The binder covered a largely hydrophobic surface on a bacterial coenzyme Q-binding protein COQ10 START domain-containing protein, where a helical stretch and nearby loops presented aromatic rings, leucines and lysines. All structures and binding effects described here were computed, not measured.

Target sequence: MSEKIAVKGDWLVHADRAAVYAIISDFERMPEHFPRIAHAMKLLKREGQLLTLEAQAASFGKYFPKVKIKLEVELLPDRGYRCQTHNLSFNTRGDEELLLSDAPEGTRIEYTYYVALQYPLFLPLYAWLTRKLALPFWKHSFIDRLEEILNPQPR

Starting minibinder sequence: DEDEDEDEDEDELEEALPMVIGILLKILKRMIHDLQKARKNGNPSKAKSVRELALELMEYIAKLGGNNPKAQAELAKAREAIAQ

Backbone model:
Amino acid sequence: MSEKIAVKGDWLVHADRAAVYAIISDFERMPEHFPRIAHAMKLLKREGQLLTLEAQAASFGKYFPKVKIKLEVELLPDRGYRCQTHNLSFNTRGDEELLLSDAPEGTRIEYTYYVALQYPLFLPLYAWLTRKLALPFWKHSFIDRLEEILNPQPR
Amino acid sequence: DEDEDEDEDEDELEEALPMVIGILLKILKRMIHDLQKARKNGNPSKAKSVRELALELMEYIAKLGGNNPKAQAELAKAREAIAQ
């Protein structure tokens, strides 16, 4: 019997939805676009909008050891993506969905991540790690970075 | 056959638990380093927030680690560092 942890994020980026999609859908360049998150990314297989990749990443932030993750991505053109993850370092599996929609001043990003844990004893710990470490890290390393890419500012 | 009790998760948990505690201790050590750095740099707001995170993590380590000697030793070091 597995238990699920749900992680949700809701962010605004001040850029057109198509421009946001062009960056977030380019998984192979994730180490270039989001160096705080991905240190390496290898495309293993591509079948249309379906990608299989393997990454070395900092999933829970700077305090957490780097992890190796296998990703099965379904691109949703101009709308976002769905992704099944297998964290090979901790043997955890998750399903994530990132959806883009138009907003008055740019693009709304709705992020949902579900992970099933084999050991319910660890659920409170994973919830704490996610809320206190992962979400602030992802806001800084993904959302703020995306804003910097799409709206570069003078030094 | 729905009787899965003979292949209990507790044996797998006994193997997974030390690994999880080890990872948490590495995280705690990094938090204590950041706490000490924030104090040296005169950043009391960051020091307070990292201290609060470290204290919360120490509670999880204590609950999961029980009488694990490595966990108890590292928790004692962390308590001393926080008290400075």

The binder's first helix ran from the target's Y119 and F122 to its loop at K62 through P65. The second helix lay against the target's helical residues from L121 to K132. Every mutation below was made in the binder.

## Variant 1: L64V

As far as binding the target goes, L64V was predicted to be highly detrimental. The leucine, in the second helix, had rested against the target's L121 and F122, and with valine no reliable binding pose emerged. Valine is shorter and less comfortable in a helix, and either property may have mattered.

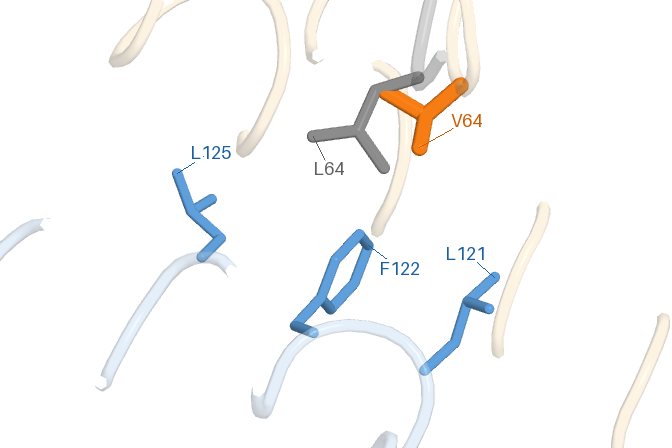
L64V beside the target's L121, F122 and L125, with the old side chain gray, the new one orange and target residues blue. Throughout, dashed lines are the polar contacts of just the one model drawn; a bond that most other predictions lack is treated as absent in the text.

## Variant 2: L53I

With L53I, predicted binding deteriorated versus the best design so far. This second-helix side chain traded contact with the target's K132 for contact with its W128, and the binder's Y60 lost a hydrogen bond to the backbone of target P124. Isoleucine is as hydrophobic as leucine, so shape was the likelier cause.

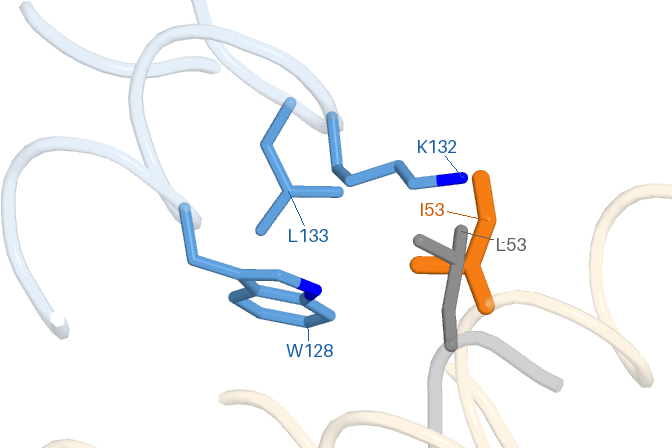
L53I with the target's W128, K132 and L133.

## Variant 3: L53Q

Variant L53Q, assessed against the target, showed a large loss in predicted affinity. Leucine's contact with target K132 gave way to a complex that could not be modelled with confidence. A polar amide probably suited this spot even less than a differently branched hydrocarbon.

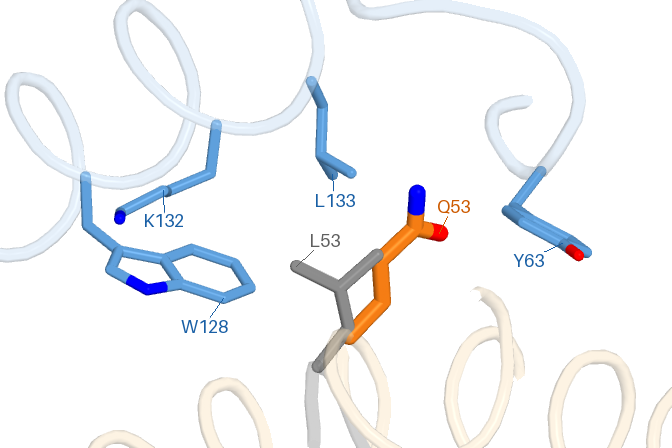
L53Q with the target's Y63, W128, K132 and L133.

## Variant 4: Y60F+L64T

For binding, Y60F+L64T was predicted to be very harmful. In the second helix, F60 kept the tyrosine's contacts with the target's P124, L125 and W128 but could not hydrogen-bond to the P124 backbone. T64 touched target F122 but no longer L121, and the binder's L13 lost contact with target Y119. This variant alone could not apportion the damage.

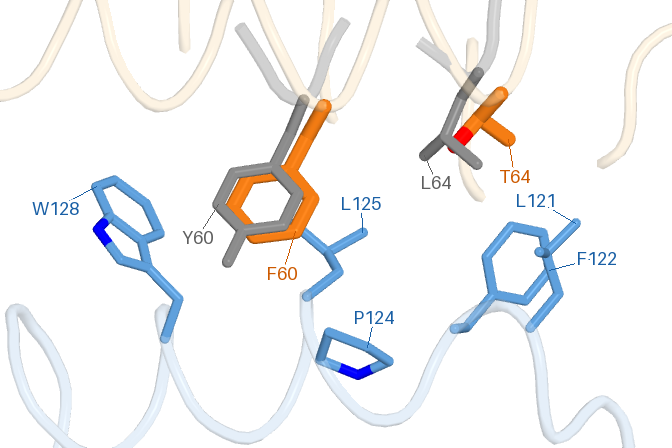
Y60F+L64T with the target's L121, F122, P124, L125 and W128.

## Variant 5: A16H+L57M

With A16H+L57M, modelled binding fell far below that of the best design so far. In the first helix, H16 kept alanine's contact with target Y119 and added a hydrogen bond to it. In the second, M57 lay against target W128 as leucine had. These contacts did not explain the loss.

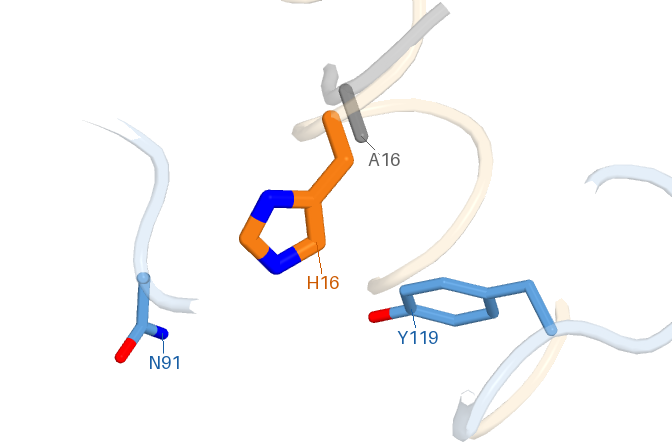
A16H with the target's N91 and Y119.

## Variant 6: I23W

Variant I23W brought a loss in predicted affinity. The first-helix isoleucine had touched the target's F64, P65 and F90, whereas tryptophan reached only F90. The hydrogen bond from binder Y60 to target P124 also disappeared. The indole was perhaps too bulky to settle between the loops.

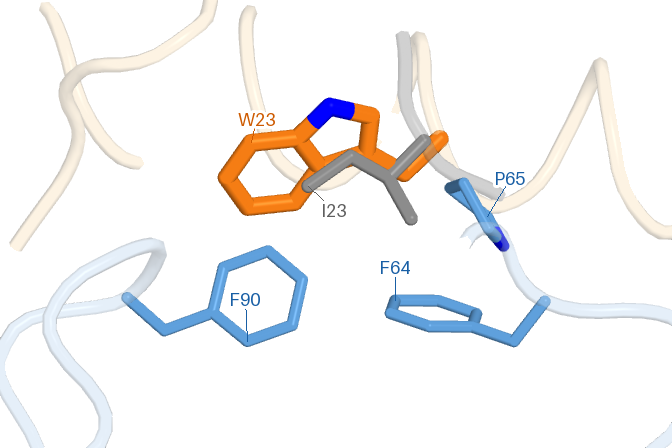
I23W with the target's F64, P65 and F90.

## Variant 7: D9E

As far as binding goes, D9E was predicted to be neutral. Early in the first helix, aspartate had only grazed target Y119, and glutamate made no lasting contact. Keeping the charge at such a peripheral position apparently changed little, and the starting design remained the best so far.

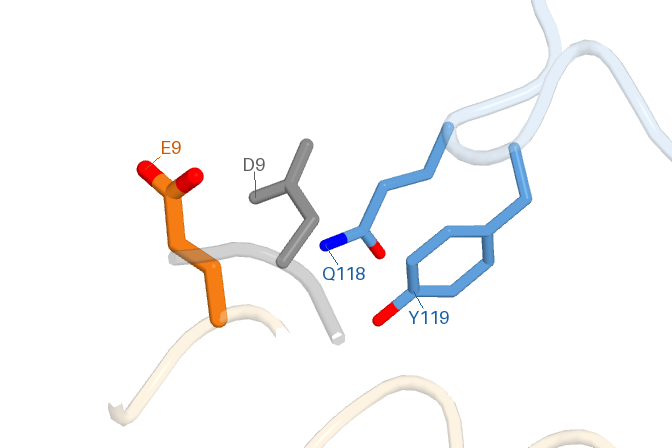
D9E with the target's Q118 and Y119.

## Variant 8: Y60F

With Y60F alone, predicted binding improved over the best design so far. The ring still lay against the target's P124, L125 and W128, while the hydrogen bond to the P124 backbone was gone. That bond may not have repaid the cost of stripping water from a hydroxyl in nonpolar surroundings. The result also pointed to L64T as the liability in variant 4, consistent with L64V. Y60F was carried forward.

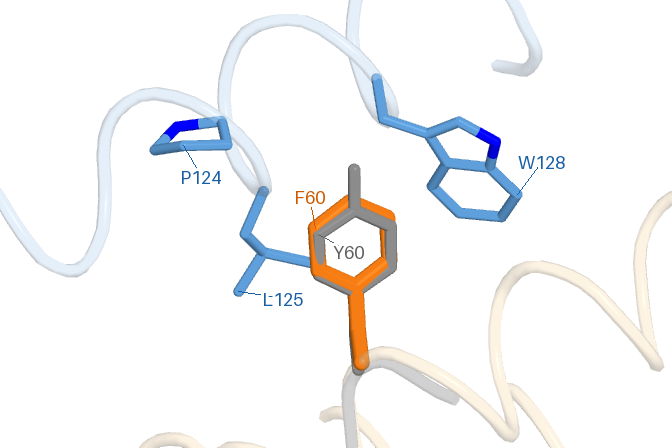
Y60F with the target's P124, L125 and W128.

## Variant 9: I27F+L53I

Variant I27F+L53I showed a steep drop in predicted affinity. The first-helix I27 had touched the target's Y63 and F64, and binder L53 its K132, but the variant had no dependable pose. L53I had already been unfavorable alone, so any additional harm from the rigid phenyl ring remained uncertain.

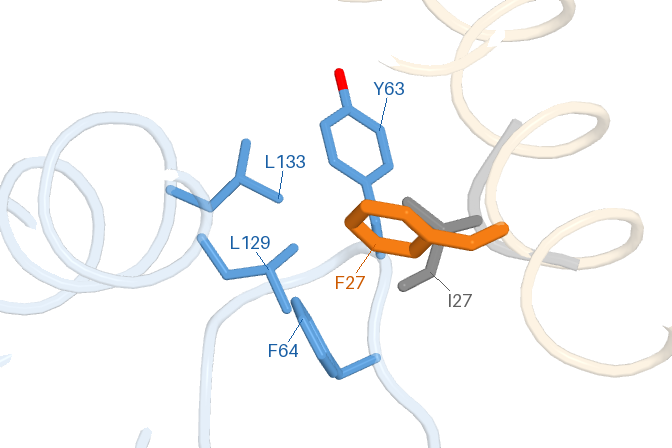
I27F, with the variant laid onto the earlier design's pose, beside the target's Y63, F64, L129 and L133.

## Variant 10: D34Y

In terms of target binding, D34Y was predicted to be detrimental. The first-helix aspartate had formed a salt bridge with target K62 and a hydrogen bond with target Y63, whereas tyrosine merely leaned on both. Binder I27 also lost target Y63. New contacts appeared, from binder E12 to target Y119 and from binder R30 to target F64 and the K62 backbone, but apparently did not make up for the carboxylate.

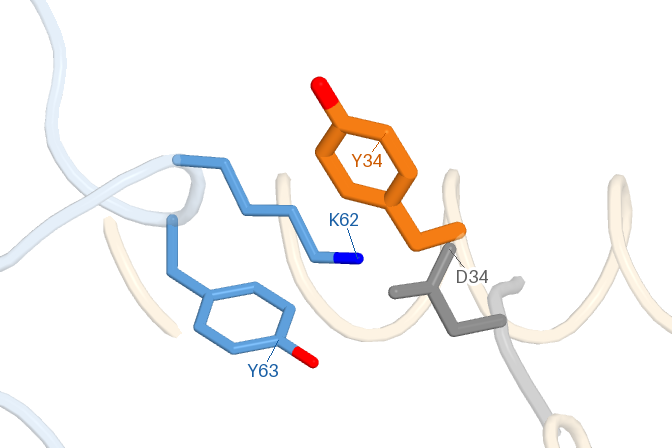
D34Y with the target's K62 and Y63.

## Variant 11: D9N+L57P

With D9N+L57P, computed binding deteriorated sharply versus the best design so far. Binder D9 had scarcely met target Y119, while binder L57 had rested on target W128, and the variant could not be placed reliably. Proline, which interrupts a helix's backbone hydrogen bonding, was the likelier culprit, though it was not tested alone.

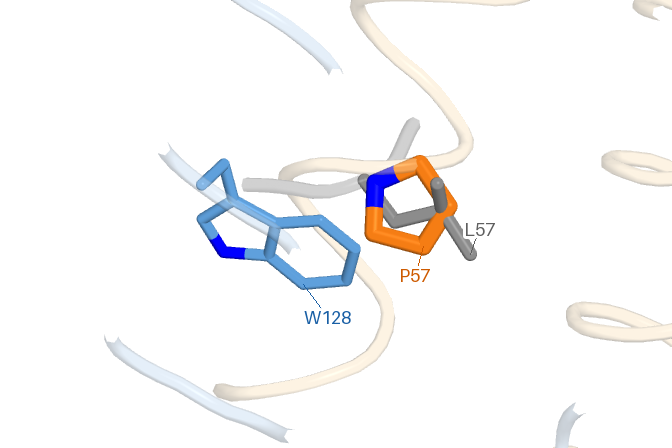
L57P with the target's W128.

## Variant 12: I23T+I27M

Variant I23T+I27M gave a gain in predicted affinity. In the design carrying Y60F, binder I23 had touched only target F90, whereas T23 met F64 and P65 as well. M27 kept the target's Y63 and F64 and extended to L129, although binder M31 lost target L133. A compact residue one turn from a long, flexible one may have fitted the loops better, but neither could be credited separately. Both were carried forward with Y60F.

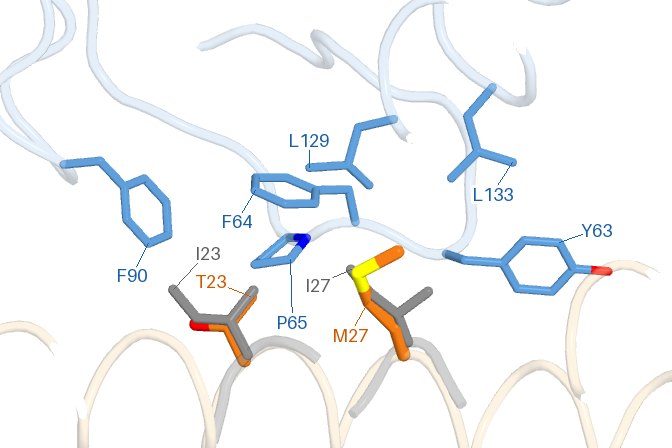
I23T+I27M with the target's Y63, F64, P65, F90, L129 and L133.

## Variant 13: M27Q

As far as binding goes, M27Q was expected to be severely detrimental. Methionine had bridged the target's Y63, F64 and L129, and glutamine left no trustworthy pose. The two side chains have similar reach, which suggested that this site needed nonpolar character.

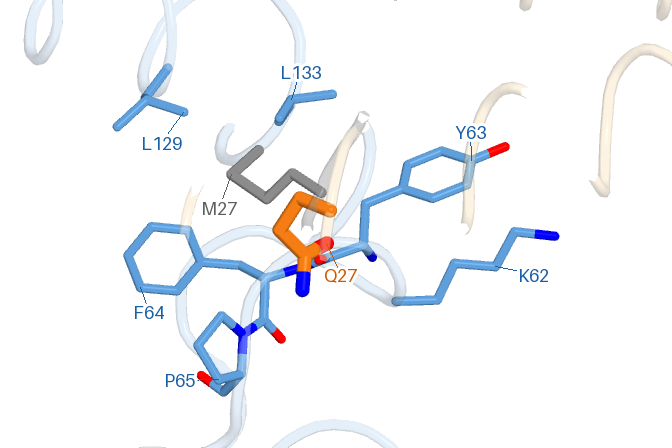
M27Q, with the variant laid onto the earlier design's pose, beside the target's K62, Y63, F64, P65, L129 and L133.

## Variant 14: A16V+L24I

With A16V+L24I, predicted binding held steady versus the best design so far. In the first helix, A16 had by now only brushed target Y119, and V16 met target F122 instead. I24 touched target L125 just as leucine had. These modest hydrophobic changes seemed tolerated together, but were not kept.

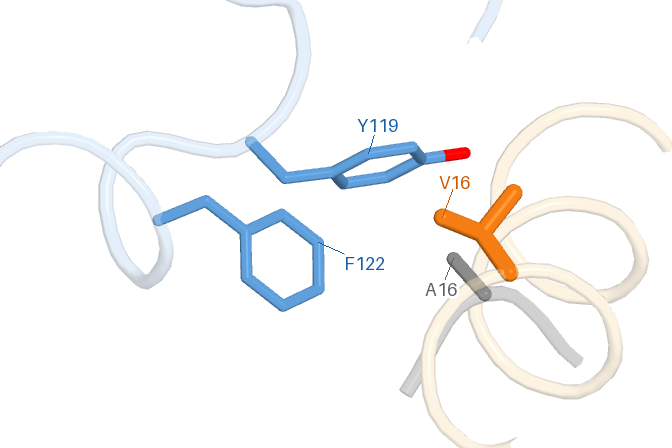
A16V with the target's Y119 and F122.

## Variant 15: T23M+M27I

Variant T23M+M27I showed a loss in predicted affinity. M23 kept only target F90, giving up F64 and P65, and I27 kept the target's Y63 and F64 but not L129. Binder M31 regained target L133, while binder L13 lost its backbone hydrogen bond to target Y119. The result echoed I23W in suggesting limited room at binder position 23, although the reversion at 27 could equally have contributed.

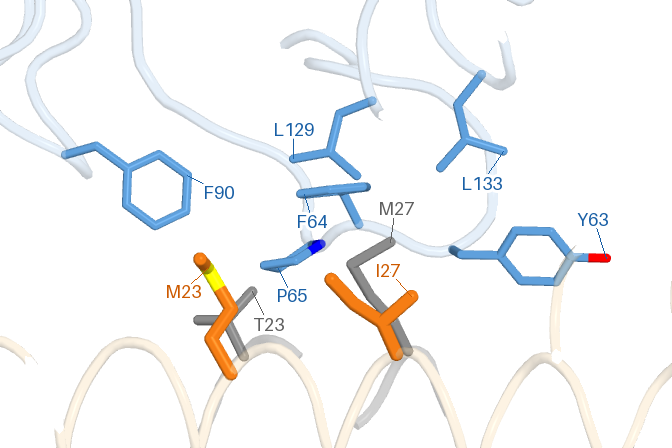
T23M+M27I with the target's Y63, F64, P65, F90, L129 and L133.

## Variant 16: L13N+E56L

For target binding, L13N+E56L was predicted to be strongly detrimental. The first-helix L13 had lain against the target's Y119 and F122, with a backbone hydrogen bond to Y119. The second-helix E56 had touched and hydrogen-bonded to target W128 and formed a salt bridge with target K132. No credible pose remained, and either the lost hydrophobic side chain or the lost charge could have been responsible.

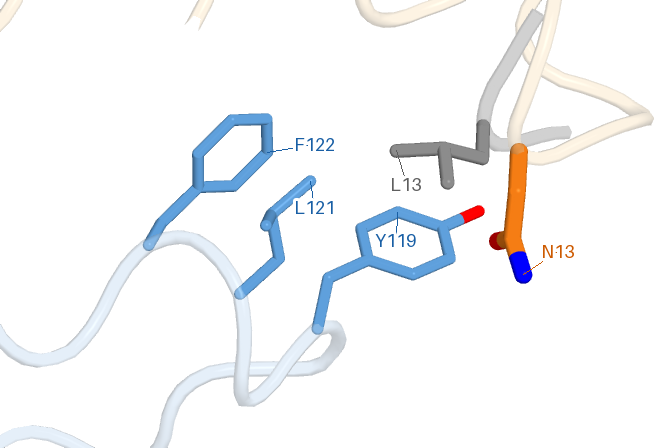
L13N, with the variant laid onto the earlier design's pose, beside the target's Y119, L121 and F122.

## Variant 17: V50S+E56P

With V50S+E56P, modelled binding deteriorated greatly versus the best design so far. In the second helix, V50 had made only glancing contact with target Y63, whereas E56 had engaged the target's W128 and K132. The variant's placement was unreliable. Proline removed the carboxylate and probably distorted the helix, though a contribution from serine could not be excluded.

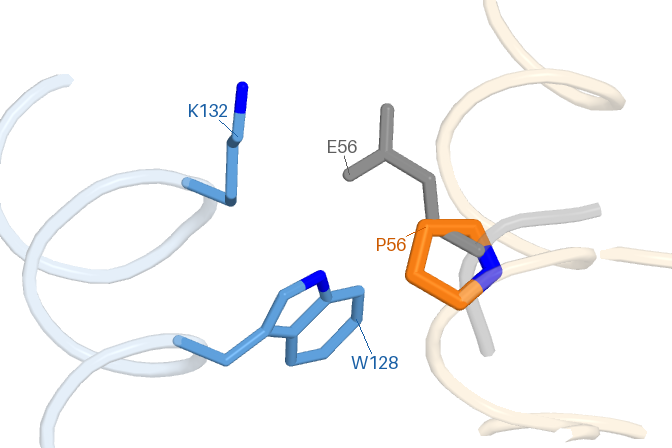
E56P with the target's W128 and K132.

## The final design and the target's preferences

The best design overall was variant 12, carrying I23T+I27M+Y60F. It was predicted to bind better than the starting design, with a confidently modelled interface.

Final sequence: DEDEDEDEDEDELEEALPMVIGTLLKMLKRMIHDLQKARKNGNPSKAKSVRELALELMEFIAKLGGNNPKAQAELAKAREAIAQ

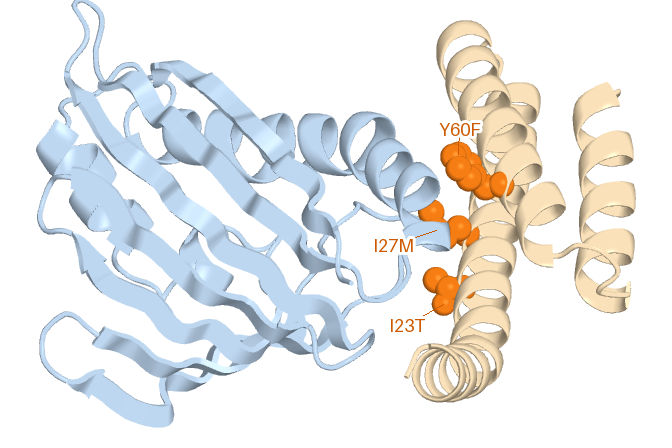
The whole final complex, with the target pale blue, the binder pale orange and side chains that differ from the start as orange spheres.

The predictions favored a hydrophobic core of well-matched shapes. On the binder's second helix, that meant phenylalanine at 60 against the target's P124, L125 and W128, leucine at 64 against its L121 and F122, and leucine at 53 against its K132 and L133. On the first helix, they favored compact T23 together with flexible, nonpolar M27 against the target's Y63, F64, P65, F90 and L129. Binder L13, L17, V20, L24 and L57 completed the nonpolar surface, though none was tested alone.

Around this core, the models favored an acid at binder position 34, facing the target's K62 and Y63. They also retained binder E56 against the target's W128 and K132, with less direct evidence, and binder E12 and R30, which were never varied.

The predictions argued against glutamine at binder positions 27 or 53, beta-branched residues at 53 or 64, tryptophan at 23 and, probably, proline within the second helix. They did not consistently reward extra hydrogen bonds, and the fit of each side chain appeared to matter more.